# Side-chain swaps in a minibinder against a Trichococcus YlbF/YmcA protein

The target was the Trichococcus protein named control of competence regulator ComK, YlbF/YmcA.

Target sequence: MNEQQNIKEPIVNEELDKMIELLKGHETILRYQRMEKVVAQNSTLEKLVEDIKKKQKEAAAFEYYAKPLAAKKIADELAALNRQLKENITVQQYRDALWDANEILENTVVIIQNEVDAVTNKEDTGSNK

Starting binder sequence: MKKERRKELRYLERMQKKYEKKAEKALKKAENSPLGDGRFYEYVYLLNLYPAALYFYKAEKIR

In silico complex, binder last:
């Protein structure tokens, strides 16, 4: 009885590894990755993203030290920068591809989570019966 | 018999660490994501965390 369960566990690991490799080759994931490269090579977007990261870091620091006037100024600047991102056509195309990719990944995570839970909970398969 | 178990244990621990490194990388990319790709990298984190947990579980079974 235990011998058969041990044999099945190595097979489950290999199936998870294969599923992850198939996901890397999925056309929707590849399309997102191409858009990621387009965004990464856009120097205007790169500078905009960097500025936003700096401002977010500053905002967190001012909130931690309870500096509300400085935090409000940073929040206003962040809103303007985020508006520039939202209006950029390349960012819009990137986010469309991202939306499709997220749906695929979400479904895959649920499947893998259920399979891993089944294997780790099935160790005491007789306990529920 | 001890040699085979040590060999398998090293393999399982190597696979565990492989996936843990990928999960850590994804988690760092999920931080501060102005382009809105934080959730994507959270999923990548989970896709690597679950295999790492499985290899850890198997390693503990034979340790």
């Amino acid at each position: 009885m235990n011998e058969q369960q041990n044999i099945k566990e190595p097979i489950v690991n290999e199936e998870l590894d294969k599923m992850i490799e198939l996901l890397k080759g999925h056309e929707t994931i590849l399309r997102y990755q191409r858009m990621e490269k387009v965004v990464a090579q856009n120097s205007t977007l790169e500078k905009l993203v960097e500025d936003i990261k700096k401002k977010q870091k500053e905002a967190a620091a001012f909130e931690y030290y309870a500096k509300p006037l400085a935090a409000k100024k940073i929040a206003d600047e962040l809103a303007a920068l985020n508006r520039q991102l939202k209006e950029n056509i390349t960012v819009q195309q990137y986010r469309d591809a991202l939306w499709d990719a997220n749906e695929i990944l979400e479904n895959t995570v649920v499947i893998i989570q259920n399979e891993v839970d089944a294997v780790t909970n099935k160790e005491d398969t007789g306990s529920n019966k | 018999m001890k040699k085979e178990r040590r060999k398998e244990l090293r393999y399982l621990e190597r696979m565990q660490k492989k996936y843990e490194k990928k999960a850590e990388k994804a988690l760092k990319k999920a931080e501060n994501s102005p382009l809105g790709d934080g959730r994507f990298y959270e999923y990548v984190y989970l896709l690597n965390l679950y295999p790492a947990a499985l290899y850890f579980y198997k390693a503990e079974k034979i340790r």

All structures and binding effects described here were predicted by computation, and none was measured.

## Leucine 47 to phenylalanine, tyrosine 55 to phenylalanine, lysine 58 to leucine

This candidate behaved in prediction much like the starting design, which remained the baseline. Phe47 reached the target's Ile20, Leu23 and Ile112 while giving up Val109. Phe55, lacking a hydroxyl, lost the hydrogen bond to target Asp17, and Leu58 lost hold of target Glu9 and Asn13. Added packing may have offset the lost polar contacts.

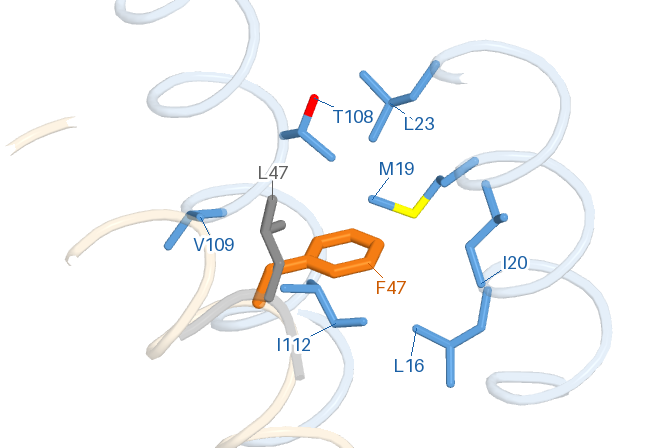
Leucine 47 to phenylalanine, with the old side chain gray, the new one orange and target residues, including Ile20, Leu23 and Ile112, blue. Each close-up shows one of several predicted models, with close polar atoms joined by dashes; the discussion ignores those that don't recur across predictions.

## Leucine 46 to methionine, leucine 54 to valine, tyrosine 57 to glutamate

In this candidate, predicted recognition of the target was poorer, and the baseline stood. Met46 lay against target Val109 as leucine had, but the shorter Val54 no longer reached target Val119. Glu57 lost tyrosine's contacts with target Thr120 and Glu123, and binder Lys61 lost its salt bridge to Glu123. Placing an acid near that glutamate may have added repulsion to the loss of packing.

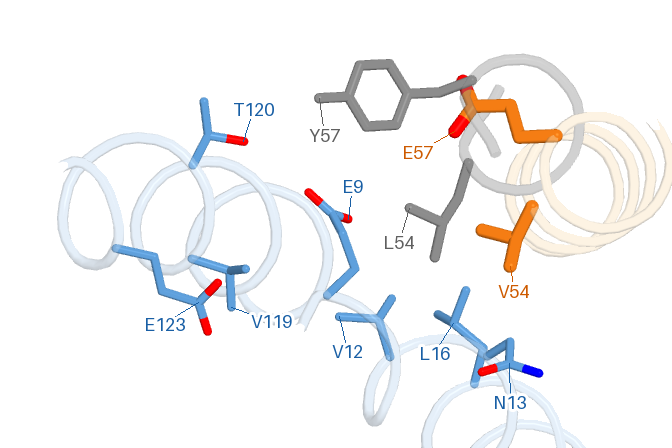
Leucine 54 to valine and tyrosine 57 to glutamate, with target Val119, Thr120 and Glu123.

## Proline 34 to glutamate

With this single swap, the binder was predicted to bind far less strongly, and proline stayed. Pro34, in the loop between the binder's helices, had rested against target Val49, Ile52 and Lys53, with a backbone hydrogen bond to Arg95. The new complex could not be modelled reliably. A flexible, charged residue plausibly suited neither the loop's shape nor that largely nonpolar patch.

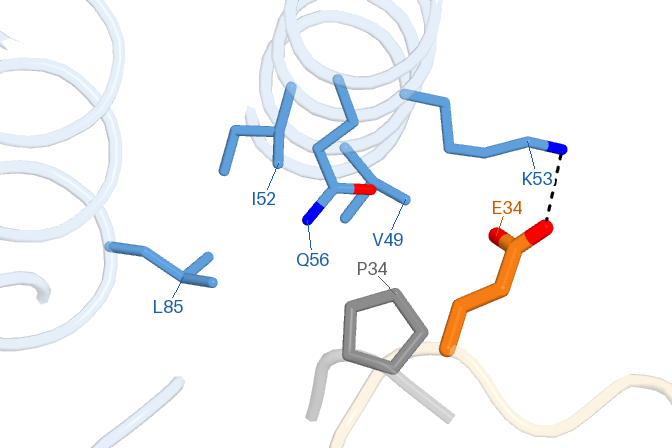
Proline 34 to glutamate, with target Val49, Ile52 and Lys53.

## Glutamate 8 to leucine, aspartate 37 to asparagine, leucine 46 to lysine

Introduced into the baseline, these swaps produced a predicted gain in binding, and all three were carried forward. Early in the binder's second helix, Asp37 had hydrogen-bonded to target Tyr94. Asn37 bonded instead to target Tyr32 and Glu36 while staying against Leu98. An amide can donate hydrogen bonds to a glutamate that a carboxylate would repel, which offered a plausible explanation, although this swap was never isolated. Position 8, in the first helix, made no lasting contact before or after, and Lys46 kept the contact with target Val109.

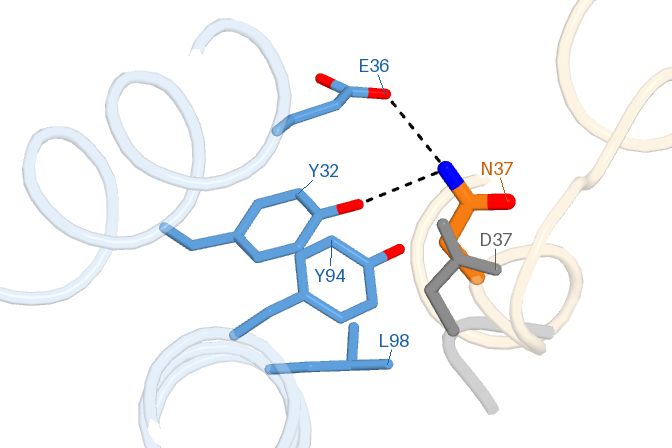
Aspartate 37 to asparagine, with target Tyr32, Glu36, Tyr94 and Leu98.

## Asparagine 37 to aspartate, phenylalanine 40 to threonine, leucine 54 to alanine

Computed against the baseline, the outcome was negative for binding, and the swaps were dropped. Phe40 had nestled among target Tyr32, Leu98, Ala101 and Leu105, a site that the small, polar threonine only grazed. Asp37 lost the hydrogen bonds to target Tyr32 and Glu36, Ala54 lost leucine's packing against target Val116 and Val119, and the binder shifted. Any of these losses could have contributed.

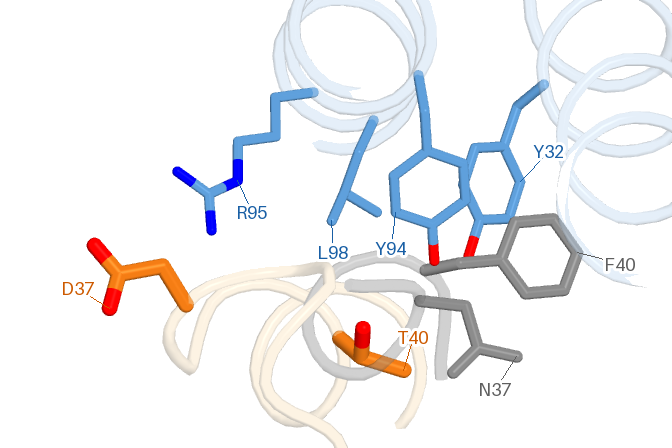
Phenylalanine 40 to threonine and asparagine 37 to aspartate, with target Tyr32, Tyr94, Arg95 and Leu98.

## Leucine 47 to histidine, lysine 58 to leucine, lysine 61 to asparagine

These swaps appeared to leave predicted affinity far lower, and none was kept. Leu47 had touched target Leu23, Thr108 and Val109, Lys58 had met target Asn13, and Lys61 had paired with target Glu123. No dependable arrangement of the new complex emerged. A polar histidine in a largely hydrophobic site was one likely liability, and removing the charge at position 61 was another.

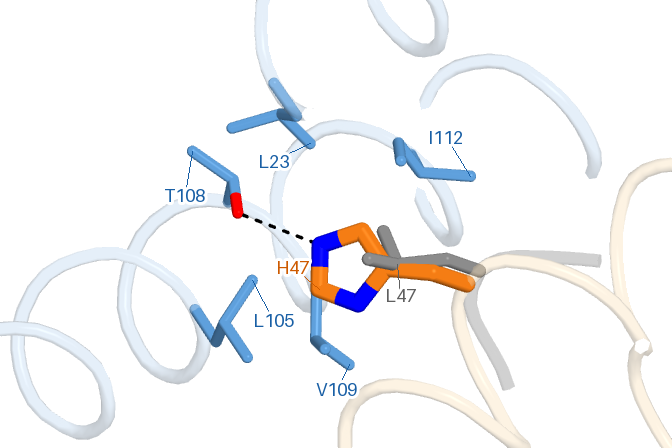
Leucine 47 to histidine, with target Leu23, Thr108 and Val109.

## Proline 34 to valine, arginine 39 to asparagine, tyrosine 55 to glutamate

This candidate behaved as a severely compromised binder in prediction and was set aside. Val34 met target Val49, Ile52 and Lys53, although Pro34 had no persistent contact in this baseline. Binder position 39 only brushed target Asn102 either way. Glu55 lost tyrosine's contact with target Asn13 and its hydrogen bond to Asp17. Repulsion from that aspartate, or a loop loosened without proline, may have outweighed the new packing.

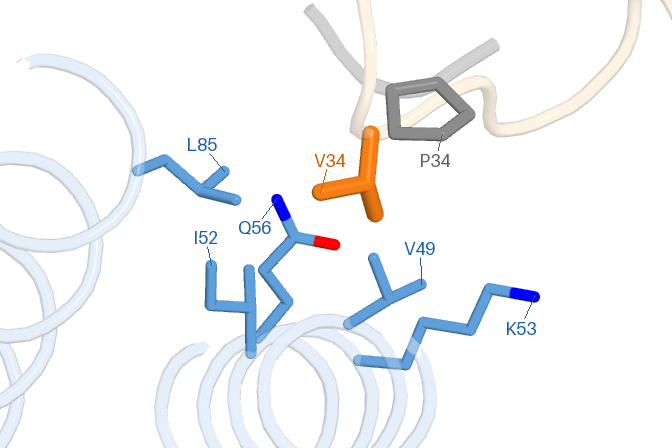
Proline 34 to valine, with target Val49, Ile52 and Lys53.

## Leucine 8 to arginine, leucine 35 to histidine, leucine 54 to phenylalanine

Modelled recognition of the target was poorer in this candidate, so the baseline held. The loop's Leu35 had fitted among target Val39, Val49, Leu85 and Tyr94. His35 lost Val49 and Leu85 from that group, gaining Ala40 and a backbone hydrogen bond to Tyr94. Phe54 exchanged target Val116 and Val119 for Val12, Asn13 and Leu16. Arg8 formed a salt bridge with target Glu9, apparently too little to compensate for the disturbed packing.

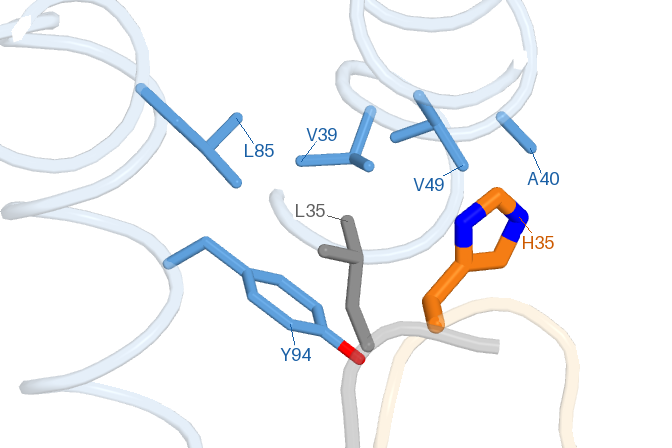
Leucine 35 to histidine, with target Val39, Val49, Leu85 and Tyr94.

## Phenylalanine 40 to tyrosine

With this swap alone, the binder was expected to bind more strongly, and it became the baseline. Like phenylalanine, Tyr40 sat among target Tyr32, Leu98, Ala101 and Leu105 and made a backbone hydrogen bond to Asn102. The ring preserved the fit, but the added hydroxyl had no evident partner, so the contacts did not explain the gain.

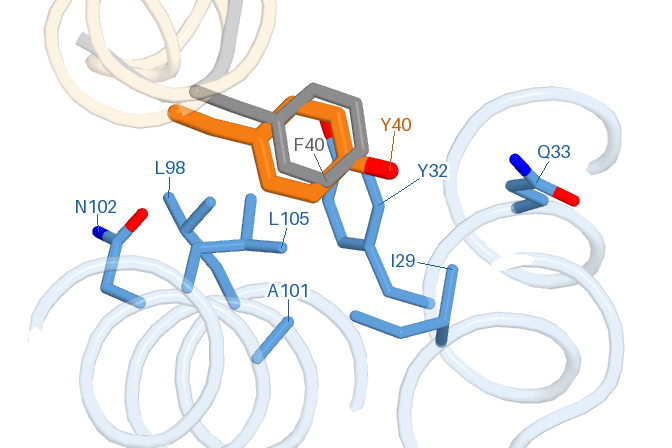
Phenylalanine 40 to tyrosine, with target Tyr32, Leu98, Ala101 and Leu105.

## Proline 51 to alanine

Introduced into the baseline, alanine produced a large predicted loss in binding and was rejected. Pro51, within the second helix, had pressed against target Leu16 and Ile20. Ala51 scarcely reached them, and binder Leu47 lost target Leu23. Alanine usually suits a helix better, but here proline's ring, or a bend it imposed, probably matched the target's surface.

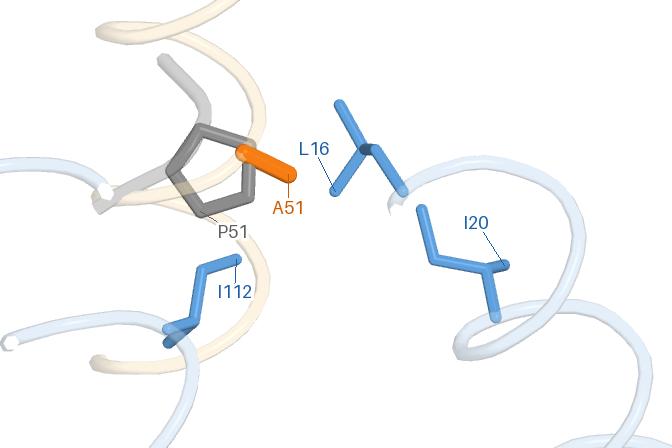
Proline 51 to alanine, with target Leu16, Ile20 and Ile112.

## Leucine 35 to tyrosine, leucine 47 to threonine, proline 51 to phenylalanine

The computed outcome was strongly negative for binding, leaving the baseline unchanged. Tyr35, like histidine earlier, lost target Val49 and Leu85. Thr47 only skimmed target Leu23, Thr108 and Val109, where leucine had packed. Phe51 kept target Ile20 and traded Leu16 for Met19 and Ile112. Other binder residues gained contacts, but these seemingly could not replace the original fit.

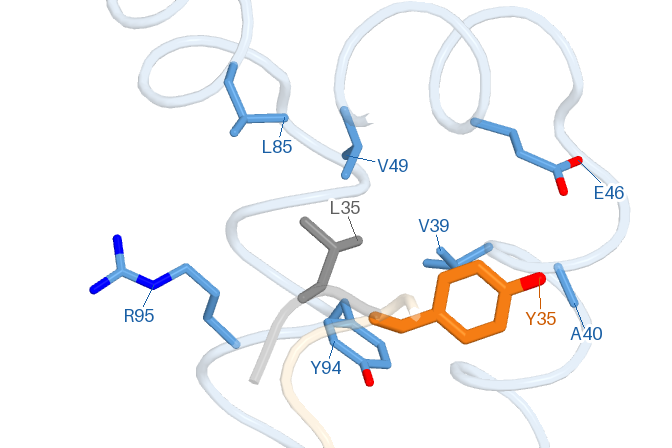
Leucine 35 to tyrosine, with target Val39, Val49, Leu85 and Tyr94.

## Leucine 35 to alanine, arginine 39 to phenylalanine, lysine 58 to arginine

These swaps seemed to leave modelled affinity much lower and were discarded. Ala35 lost leucine's hydrophobic cluster, and the binder moved. Phe39 met target Leu85 and Val91, whereas arginine had only grazed Asn102. Arg58 lay against target Leu16, without lysine's salt bridges to Glu9 and Glu123. Removing the loop's anchor may have allowed the shift, though the swaps could not be separated.

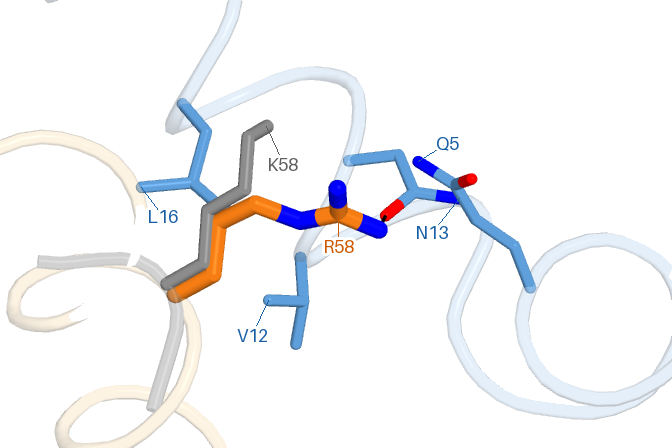
Lysine 58 to arginine, with target Val12, Asn13 and Leu16.

## Methionine 15 to lysine, leucine 47 to isoleucine, tyrosine 50 to leucine

This candidate behaved as an improved binder in prediction and became the baseline. In the first helix, Lys15 formed a salt bridge with target Asp17, which methionine had hardly reached. Ile47 kept target Leu23, Thr108 and Val109 and added Ile20, Leu105 and Ile112. Leu50 preserved tyrosine's contacts with target Ile112 and Gln113. Both the complementary charge and isoleucine's different branching could have helped, but neither was tested alone.

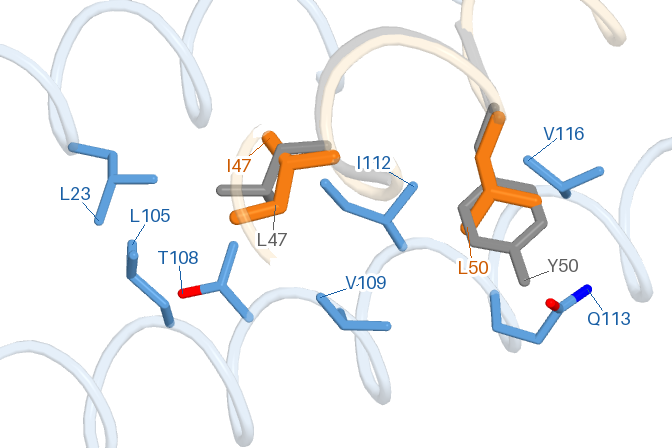
Leucine 47 to isoleucine and tyrosine 50 to leucine, with target Leu23, Leu105, Val109, Ile112 and Gln113.

## Lysine 58 to leucine

Predicted recognition of the target was about equal to that of the baseline, which was retained. Near the end of the second helix, Leu58 still touched target Glu9 and Asn13 but could not form lysine's salt bridge to Glu123. That bridge apparently contributed little, as is common for ion pairs exposed to water.

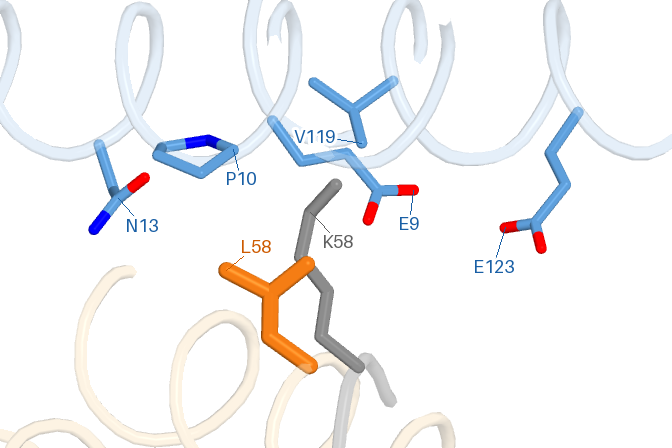
Lysine 58 to leucine, with target Glu9, Asn13 and Glu123.

## Lysine 58 to glutamine

With glutamine here, the binder was predicted to bind about as strongly, and lysine again stayed. Gln58 replaced lysine's packing and salt bridge with a hydrogen bond to target Asn13. Together with the leucine result, this suggested that the position did not need a positive charge.

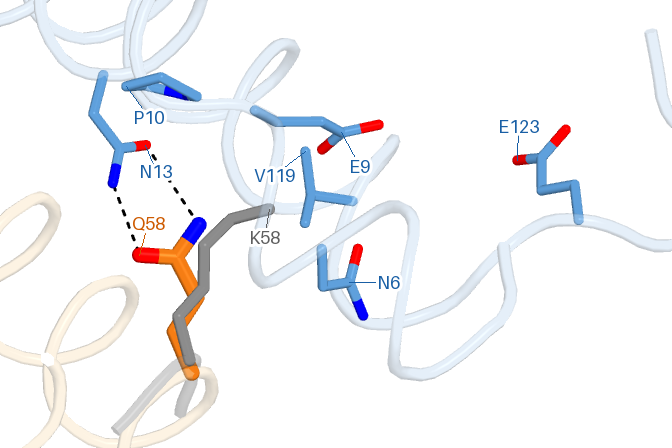
Lysine 58 to glutamine, with target Glu9, Asn13 and Glu123.

## Isoleucine 47 to tryptophan, proline 51 to leucine, lysine 58 to tryptophan

Introduced together, these swaps produced a large loss in computed binding and were not kept. Trp47 lost target Leu23, Leu105 and Val109, while Leu51 retained proline's partners. Trp58 gained target Val119 but lacked the salt bridge, and binder Tyr19 stopped packing against target Asp17 and Ile20. The added bulk may have kept the helices from seating closely.

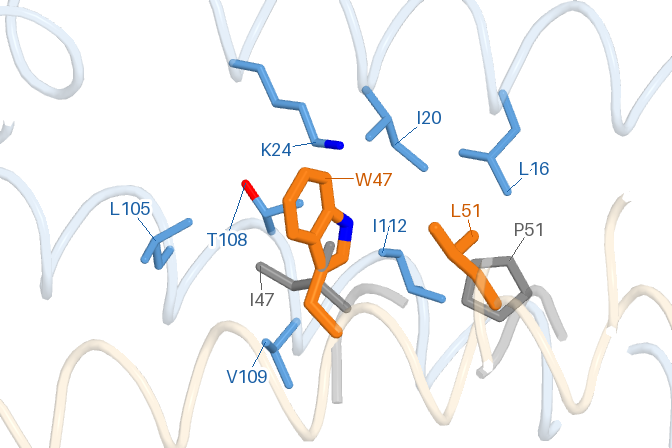
Isoleucine 47 to tryptophan and proline 51 to leucine, with target Leu16, Ile20, Thr108 and Ile112.

## The resulting design and the target's preferences

The best design carried Leu8, Lys15, Asn37, Tyr40, Lys46, Ile47 and Leu50. It was predicted to bind far better than the starting design, through a confidently modelled interface.

Final binder sequence: MKKERRKLLRYLERKQKKYEKKAEKALKKAENSPLGNGRYYEYVYKINLLPAALYFYKAEKIR

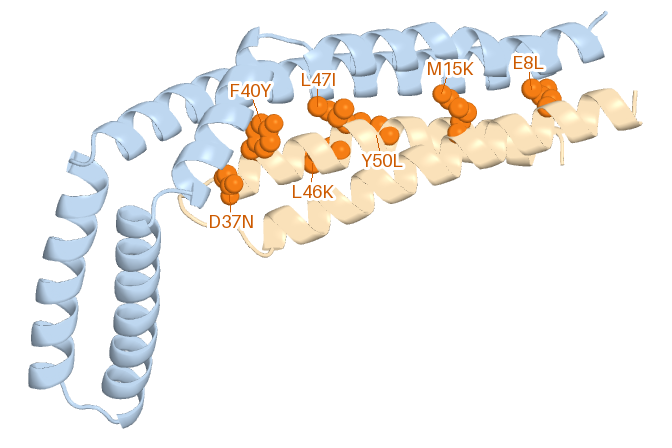
The whole final complex, with the target pale blue, the binder pale orange and side chains that differ from the start as orange spheres.

The predictions favored closely fitted hydrophobic side chains along the binder's loop and second helix. These were leucine at 35 against target Val39, Val49, Leu85 and Tyr94; an aromatic ring at 40, preferably tyrosine, against target Tyr32, Leu98 and Leu105; isoleucine at 47 among target Leu23, Val109 and Ile112; proline at 51 against target Leu16 and Ile20; and leucine at 54 against target Val116 and Val119. Single swaps supported binder Tyr40, Pro51 and the loop's Pro34, whereas the other preferences were inferred from combinations.

Around this core, the favored designs complemented the target's acids, with binder Lys15, Tyr19 and Tyr55 meeting target Asp17, binder Asn37 and Tyr41 meeting target Glu36, and binder Tyr57 meeting target Glu123 and Asp124. Binder position 58 accepted lysine, leucine or glutamine. The predictions disfavored candidates that replaced either proline, put acids at 37, 55 or 57, shrank the side chains at 35, 40 or 54, placed rings at 35, or put histidine, threonine or tryptophan at 47.